Reshaping a minibinder against a Triparma potassium channel domain

A phenylalanine on the target's first helix is the landmark of this site, with a lysine one turn before it and a pair of tyrosines and a histidine beyond. The target is a potassium channel domain-containing protein from Triparma, and the sequence may cover only one domain.

Target sequence: MIPSVLKTILFFASCYYYLHNHLPSSPPHFNFTDDLFDPLYFSVTVSSTVGFGDLGPQTRLSKCVVMLQMCTTVFNVFNCIKGILSPQEEQGGGKGKKGKGKSQ

Starting binder, 88 residues: GPGPLSPEEQKFLEELKKLVNDPKFQRALKITGIIFDTLDISIEIAIVYDLKAQGDPSPDDEKVIAIMTGLIIADTIDAIKDIKELKA

Structure prediction before any mutation:
């Protein structure tokens, strides 16, 4: 599997590229200066939840797309936390009898 | 045993583990993932189609087309896999 984080970064970087370069708006959707690198950089800063603030959305549409990336990122993090809290995914007991490591 | 933690901390941890391991909750997470994969595929196809339809893609447009084409394949594989796991 391609990791969900990389997939999310590349998907949204491509969306930001498309908005910036192929759906012109007044005002512009973003304050990008590099047509390819800045969409990628911005996508990484959003997916990492860092958000330096040097680049950002300037239209309602671009803000909605960023919000969607934030929601996707929270979902990915939640699935990661689920894996940490539940390391055994096997059905040890099956019926809810012992076998779930209880009684310790 | 769980002797080193306070009773409140141990109880909170047990309740979190119970939620995370709940089959209904796990199924809901899988369905949510399938929904995201389906939406991503639709958007990826739409953007690739529009970029190709313009008739004179730039070198950067061609890079994005290649990336999104790869994402279509990856998202489709993940969606099929998630559907199979949901039915199991």
């Amino acid at each position: 599997m391609i990791p969900s984080v990389l997939k999310t970064i590349l998907f949204f970087a491509s969306c930001y590229y498309y908005l910036h370069n192929h759906l012109p708006s007044s005002p512009p959707h973003f304050n990008f200066t590099d047509d390819l690198f800045d969409p990628l950089y911005f996508s990484v800063t959003v997916s990492s939840t860092v958000g330096f603030g040097d680049l950002g959305p300037q239209t309602r549409l671009s803000k909605c797309v960023v919000m969607l990336q934030m929601c996707t990122t929270v979902f990915n993090v939640f699935n990661c936390i689920k894996g940490i809290l539940s390391p055994q995914e096997e059905q040890g007991g099956g019926k809810g009898k012992k076998g779930k490591g209880k009684s310790q | 045993g769980p002797g080193p933690l306070s009773p409140e901390e141990q109880k909170f941890l047990e309740e979190l583990k119970k939620l995370v391991n709940d089959p209904k909750f796990q199924r809901a997470l899988k369905i949510t993932g399938i929904i995201f994969d389906t939406l991503d595929i639709s958007i990826e196809i739409a953007i690739v189609y529009d970029l190709k339809a313009q008739g004179d893609p730039s070198p950067d447009d061609e890079k994005v087309i290649a990336i999104m084409t790869g994402l279509i394949i990856a998202d489709t594989i993940d969606a099929i896999k998630d559907i199979k796991e949901l039915k199991a």

All structures and changes in binding described here were computed, and none was measured. The binder had three helices. The second and third flanked the target's Phe11, while the first helix and the start of the second met another target helix, from Phe75 to Ser86. Each step made several substitutions in the parent sequence, the best binder up to that point, so no outcome can be assigned to one alone.

The predicted grip of the Gln26→His/Ile47→Thr/Asp61→Asn variant loosened sharply. No reliable pose emerged, leaving only the old contacts to reason from. In the second helix, Gln26 had no lasting contact and Ile47 had rested on the target's Cys15 and Tyr18. Asp61, in the third, had hydrogen-bonded to the target's Tyr17 and His22. A smaller side chain at 47 and a lost charge at 61 may have weakened this end of the site.

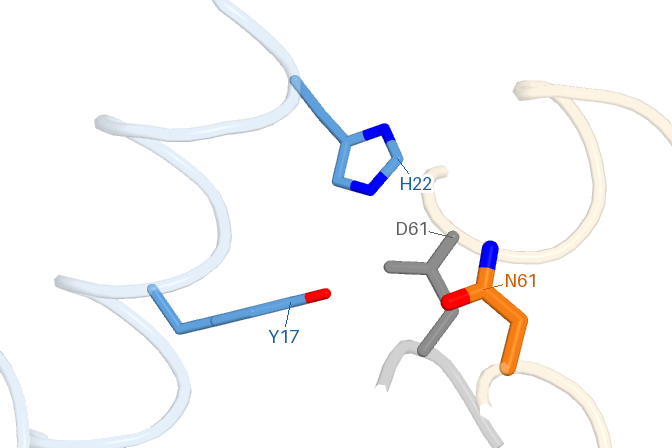
Asp61→Asn, laid onto the parent's pose, near target Tyr17 and His22, with the old side chain gray, the new one orange and target residues blue. Here and below, any dashes link polar atoms that lie close in one sampled model; a bond that most other predictions lack is treated as absent in the text.

The model said Gly1→Ala/Gln26→Phe/Leu51→Tyr/Asp78→Ser greatly weakened the interface. Position 1 stayed out of contact, Phe26 reached the target's Lys82, and Tyr51 met its Tyr18 and His22 as leucine had. But Ser78 could not replace the third helix's salt bridge to target Lys7, and Ile47 left target Cys15. Those losses plausibly outweighed the added aromatic surface.

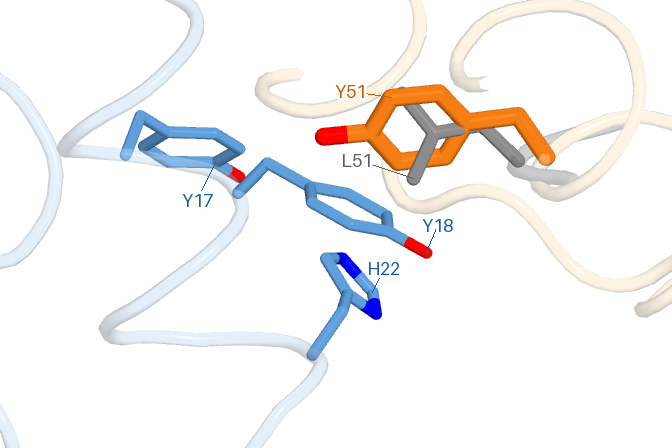
Leu51→Tyr beside target Tyr17, Tyr18 and His22.

The short version for Phe25→Gln/Glu44→Asp/Met68→Glu was likely worse binding. Asp44 still touched target Phe11, but Gln25 gave up the ring contact with target Phe78. Glu68 hydrogen-bonded to target Ser14 while abandoning Phe11, and Ile47 lost target Tyr18. The new polar bond was probably poor payment for the hydrophobic packing.

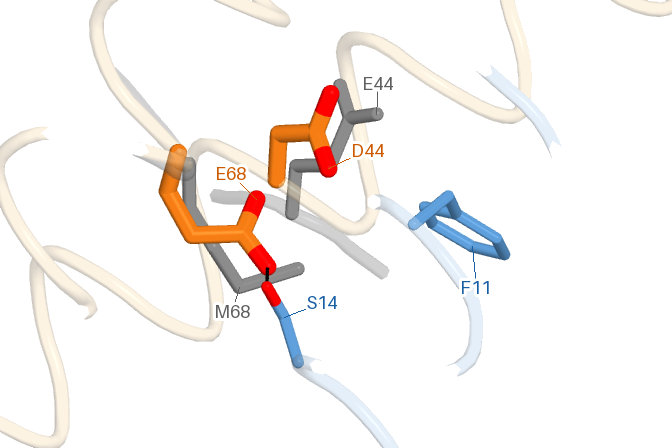
Met68→Glu and Glu44→Asp near target Phe11 and Ser14.

With Asp40→Gln/Ser58→Asp/Asp61→Ala/Asp75→Asn, predicted binding suffered. Gln40 stayed against target Phe11, and loop position 58 still only grazed target Tyr17. Ala61 kept the backbone hydrogen bond to that tyrosine but lost the side-chain bonds to it and to target His22. Asn75 reduced a salt bridge with target Lys7 to a neutral hydrogen bond, so both ends of the third helix gave up polar anchoring.

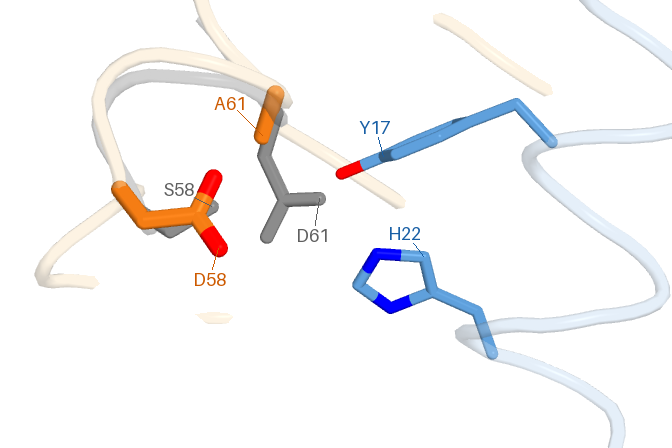
Asp61→Ala and Ser58→Asp near target Tyr17 and His22.

Pro2→Trp/Lys17→Trp/Gln54→Ser/Leu71→Met was computed to be strongly affinity-reducing, and its pose was uncertain. The binder's Pro2 had been out of contact, and its Lys17 had only brushed target Leu85. More may have been at stake with Gln54, which had hydrogen-bonded to target His22, and Leu71, which had nestled among target Lys7, Leu10 and Phe11.

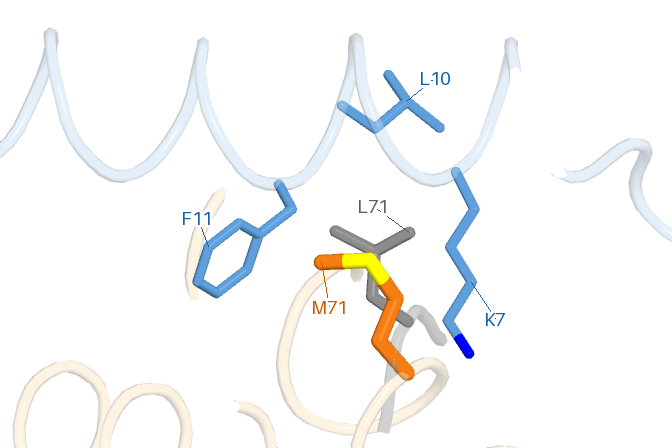
Leu71→Met among target Lys7, Leu10 and Phe11.

The predicted effect of Asp40→Lys/Asp50→Ile/Asp61→Gly was strongly negative. Lys40 still met target Phe11 but brought a positive charge close to target Lys7. Ile50 touched target Tyr18 without the aspartate's hydrogen bond, and Gly61 kept only the backbone bond to target Tyr17. The binder's Asp60 also ended up near the target's Asp35, so repulsion probably compounded the lost bonds.

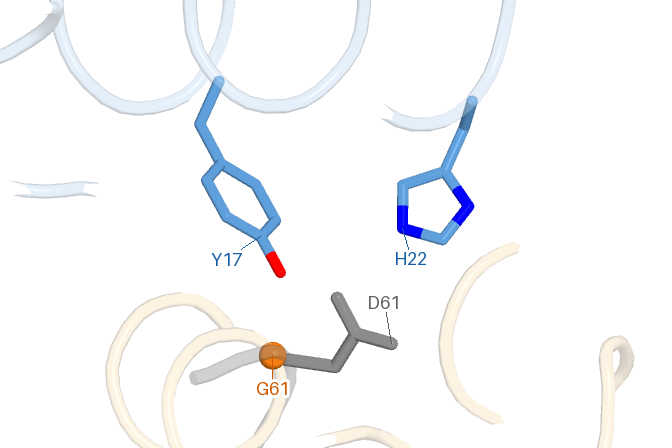
Asp61→Gly near target Tyr17 and His22.

For Gly1→Tyr/Glu44→Phe/Asp61→Ser/Asp75→Glu, the modelled grip slackened badly. Position 1 had made no contact, Glu44 had lain against target Phe11, and the two aspartates had tied the third helix to target Tyr17, His22 and Lys7. Without a trustworthy pose, what the new side chains did is unknown.

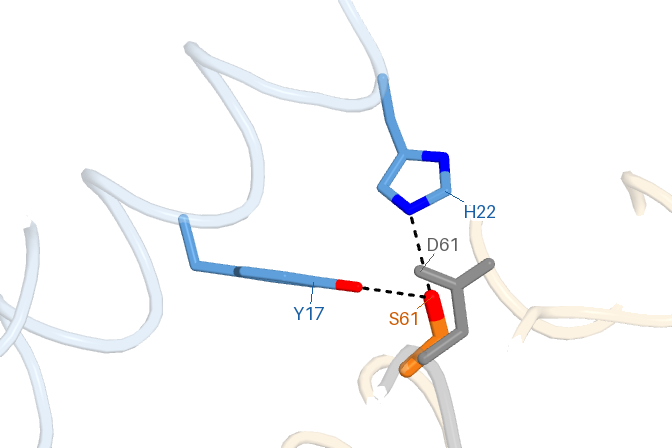
Asp61→Ser near target Tyr17 and His22.

According to the model, Asp50→Asn/Asp61→Ser/Leu71→Lys left the interface far weaker. Again the binder could not be placed with confidence. The variant removed the carboxylates bonded to target Tyr18, Tyr17 and His22. It also put a charge where leucine had met target Leu10 and Phe11, next to target Lys7, which would be expected to repel it.

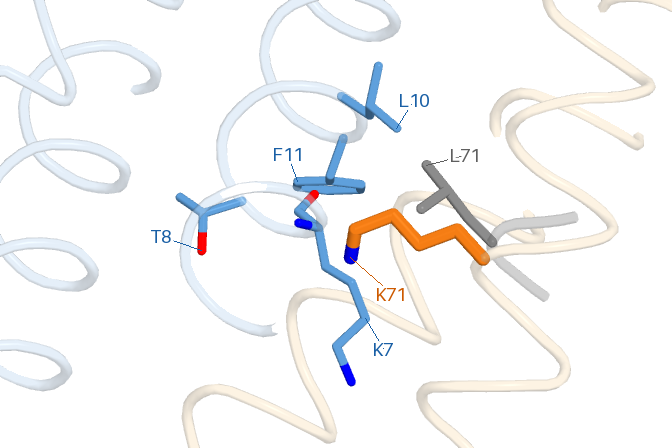
Leu71→Lys near target Lys7, Thr8, Leu10 and Phe11.

Val20→Leu/Asp61→Gly/Val64→Thr/Met68→Pro likely meant much worse binding, and yielded no dependable pose. Val20, in the first helix, had touched target Lys82 and Leu85. The other three had lined the third helix along target Phe11, Ser14, Tyr17 and His22. Glycine and proline both tend to destabilize helices, and may have disturbed that whole face.

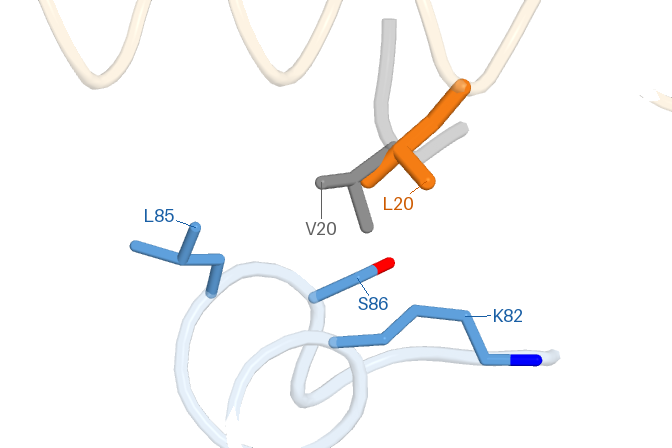
Val20→Leu, laid onto the parent's pose, near target Lys82, Leu85 and Ser86.

On the matter of Asp37→Asn/Asp40→Asn/Lys87→Leu, predicted binding improved. The contacts hardly explain why: Asn37 still skirted target Lys7, Asn40 still lay on target Phe11, and position 87 stayed clear, though the binder's Leu16 gained target Leu85. An amide may be easier than a carboxylate to bury against a ring. This variant became the parent sequence.

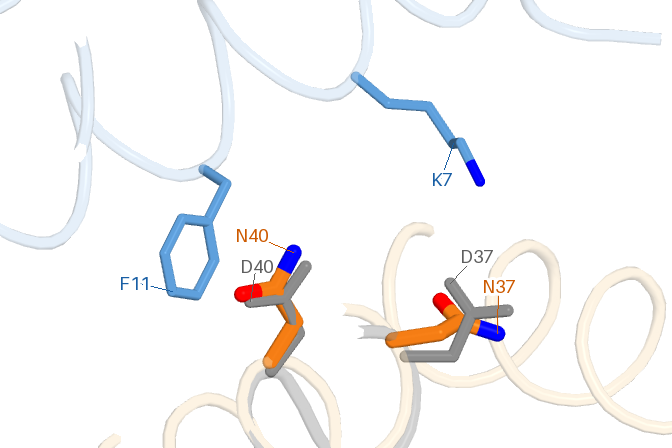
Asp40→Asn and Asp37→Asn near target Lys7 and Phe11.

In the modelled complex, Leu16→Glu/Ile43→Val/Asp61→Glu was an affinity-reducing change. Glu16 surrendered the new contact with target Leu85, while Val43 stayed on target Phe11. Glu61 kept its charge and the bond to target His22, but no longer hydrogen-bonded to target Tyr17, suggesting that reach matters here. The binder's Phe36 and Val64 also lost target Phe75 and Ser14, respectively.

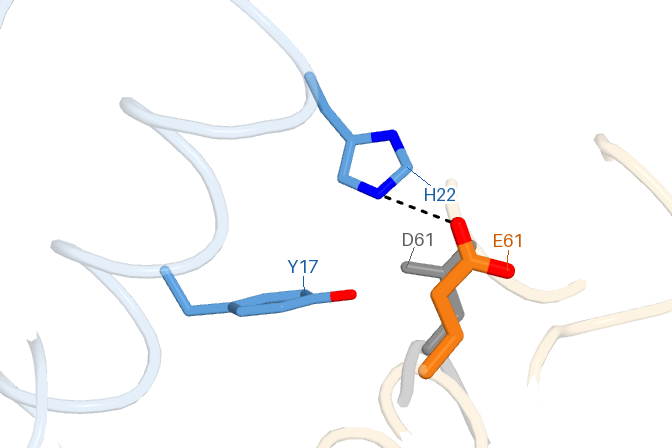
Asp61→Glu near target Tyr17 and His22.

The computed effect of Glu8→Lys/Ile43→Thr/Gln54→Arg/Ile73→Pro was positive. Thr43, branched like isoleucine, remained against target Phe11. Arg54, late in the second helix, lay along target His22 and hydrogen-bonded to its backbone, where glutamine had bonded to the side chain. That added packing may have helped. Positions 8 and 73 made no contact, so the result is no general endorsement of proline in a helix. All four were carried forward.

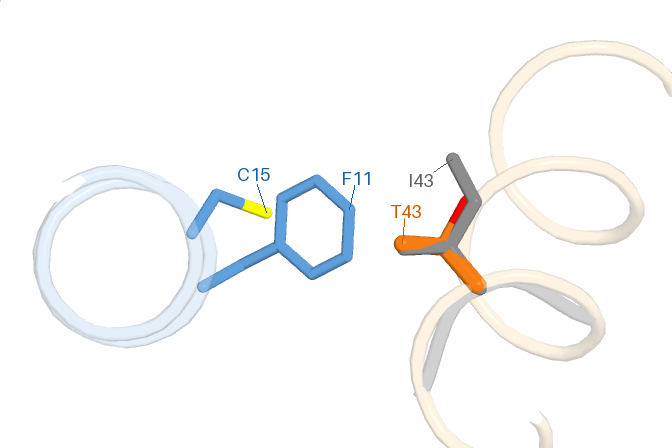
Ile43→Thr near target Phe11 and Cys15.

The Gln26→Arg/Asn40→Asp/Met68→Ile variant was predicted to hold the target more loosely. Arg26 lost a glancing approach to target Lys82 and Ser86, and Asp40 returned a charge to the side of target Phe11. Ile68 touched target Ser14 but, like glutamate earlier, missed Phe11. Methionine's long, flexible, nonpolar chain seemed suited to spanning both.

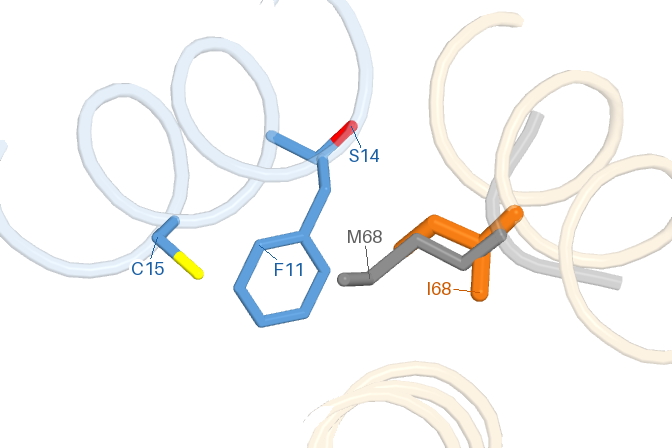
Met68→Ile near target Phe11, Ser14 and Cys15.

The model had Asn37→Gln/Thr43→Ser/Asp60→Arg/Asp78→Glu weakening the interface. Gln37 drifted from target Lys7, but Ser43 still touched target Phe11 and Glu78 kept the Lys7 salt bridge. Arg60, early in the third helix, retained target Tyr17 and Leu36 and even added a salt bridge to target Asp35. These contacts do not account for the decline.

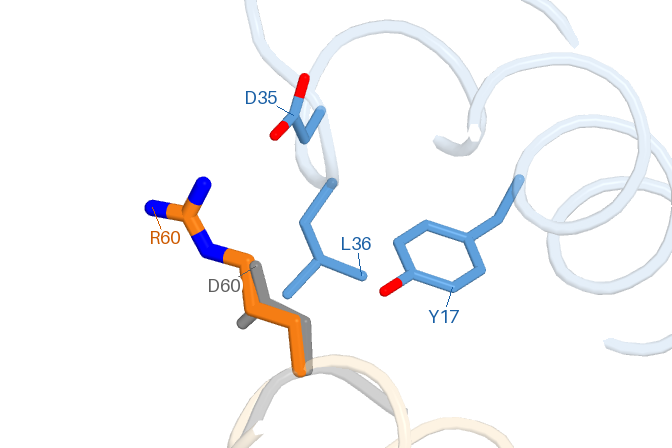
Asp60→Arg near target Tyr17, Asp35 and Leu36.

For Leu29→Met/Phe36→Trp/Asp50→Leu, all in the second helix, the short version was likely poorer binding. Met29 kept target Phe75 and traded Lys82 for Phe78. Trp36 hydrogen-bonded to target Thr72 but left Phe75. Leu50, like isoleucine before it, could not hydrogen-bond to target Tyr18, and Ile47 slipped off that ring too. The weakened hold on these two aromatics is a plausible cause.

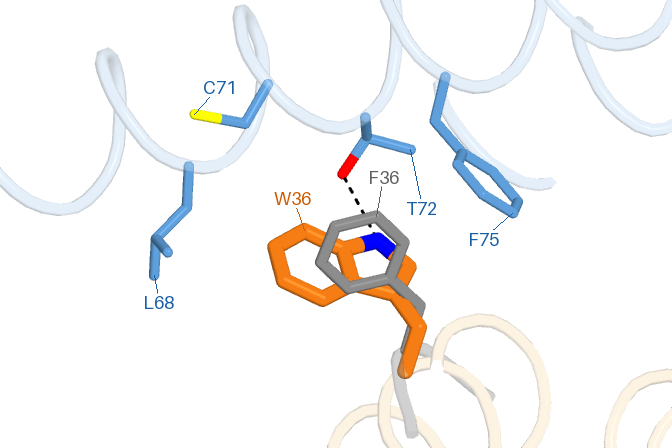
Phe36→Trp near target Leu68, Cys71, Thr72 and Phe75.

Under Thr43→Phe/Arg54→Met/Asp61→Ser/Leu71→Ile, predicted binding suffered heavily. Phe43 still met target Phe11, and Ile71 kept leucine's three partners. Ser61 preserved the hydrogen bonds to target Tyr17 and His22, though without the charge or packing. Met54 touched His22 but lost the bond to its backbone. These modest changes only partly explain so large a drop.

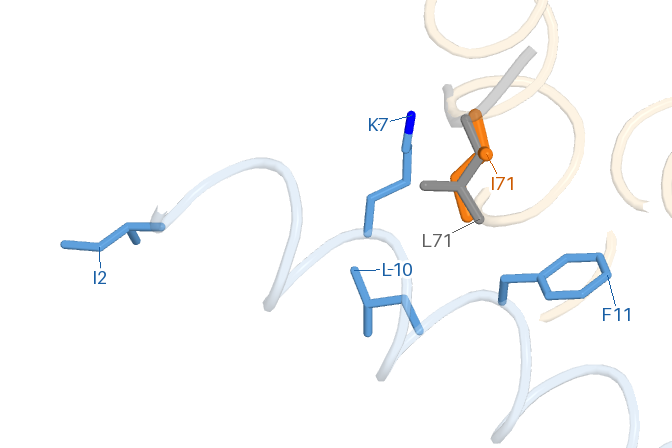
Leu71→Ile near target Ile2, Lys7, Leu10 and Phe11.

Leu29→Tyr/Asn37→Trp/Asn40→Phe/Thr43→Pro was expected to reduce affinity greatly. Yet the aromatics all broadened their contacts: Tyr29 added target Phe78 and Asn79, Trp37 met target Ser4 and Lys7, and Phe40 added target Phe12 and Thr72. Pro43 remained on target Phe11. The contacts offer no explanation, although crowding or a proline straining the second helix could.

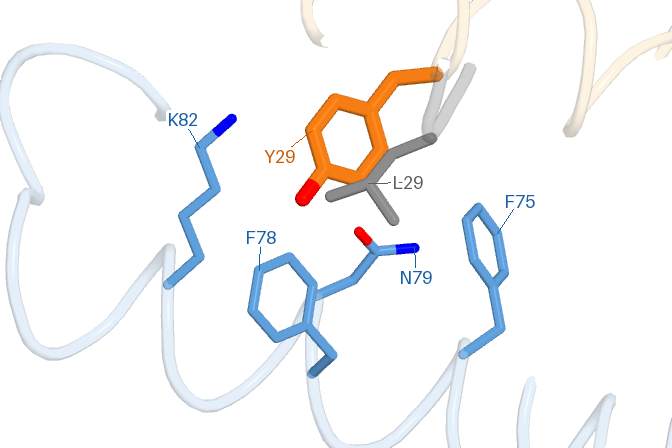
Leu29→Tyr near target Phe75, Phe78, Asn79 and Lys82.

The modelled effect of Phe36→Tyr/Leu51→His/Asp75→Gln/Asp78→Tyr was markedly negative. His51 kept target Tyr18 and His22. Tyr36 behaved like tryptophan, bonding to target Thr72 and leaving Phe75. Gln75 and Tyr78 eliminated both salt bridges to target Lys7, probably the heavier cost, and one that relief of a repulsion between binder Lys30 and target Lys82 did not offset.

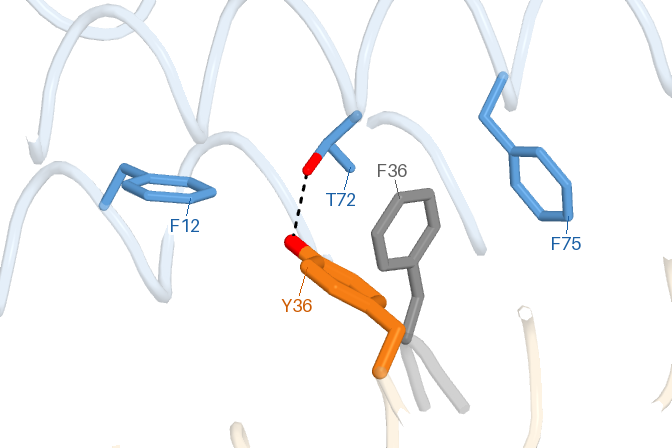
Phe36→Tyr near target Phe12, Thr72 and Phe75.

The predicted grip of the Lys30→Asp/Ala79→Leu/Asp82→Asn variant tightened. In the second helix, Lys30 had sat close to the like charge of target Lys82. Asp30 only skimmed that lysine but ended the repulsion, and the binder's Glu85 formed a salt bridge with it. Binder positions 79 and 82 made no contact. Asn37 gained a hydrogen bond to target Lys7, while Asn21 lost one to target Ser86. Better charge matching is the likeliest reading, and all three substitutions were kept.

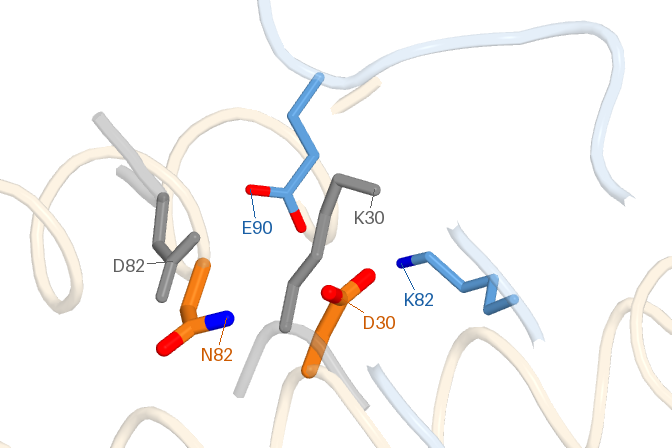
Lys30→Asp and Asp82→Asn near target Lys82 and Glu90.

That variant was the best of the run, with a confidently modelled interface and far better predicted binding than the start. It combined Glu8→Lys/Lys30→Asp/Asp37→Asn/Asp40→Asn/Ile43→Thr/Gln54→Arg/Ile73→Pro/Ala79→Leu/Asp82→Asn/Lys87→Leu.

Final binder: GPGPLSPKEQKFLEELKKLVNDPKFQRALDITGIIFNTLNISTEIAIVYDLKARGDPSPDDEKVIAIMTGLIPADTIDLIKNIKELLA

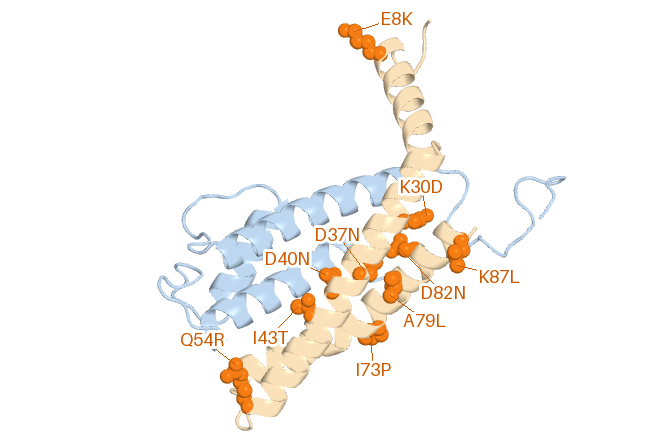
The final complex, with the target pale blue, the binder pale orange and side chains that differ from the start shown as orange spheres.

Bearing in mind that no substitution was tested alone, the predictions favor a hydrophobic middle held by polar ends. Around target Phe11, they favor binder Met68 and Leu71, with the modest, neutral Asn40 and Thr43 alongside. Binder Phe25, Leu29 and Phe36 cover target Phe75 and Phe78, while Leu16 and Val20 cover target Leu85. At one end, target Tyr17, Tyr18 and His22 are best met by the short carboxylates of Asp50 and Asp61, nonpolar Ile47 and Leu51, and the long Arg54. Every variant that replaced Asp61 was predicted to bind less well. At the other end, target Lys7 calls for acids at binder positions 75 and 78, and target Lys82 for an acid at 85.

The predictions argue against positive charge near either target lysine, against exchanging aromatic packing for a hydrogen bond at binder positions 36 or 68, and against proline or bulky new rings on the contact face. Extra contacts alone were no guarantee of better predicted binding.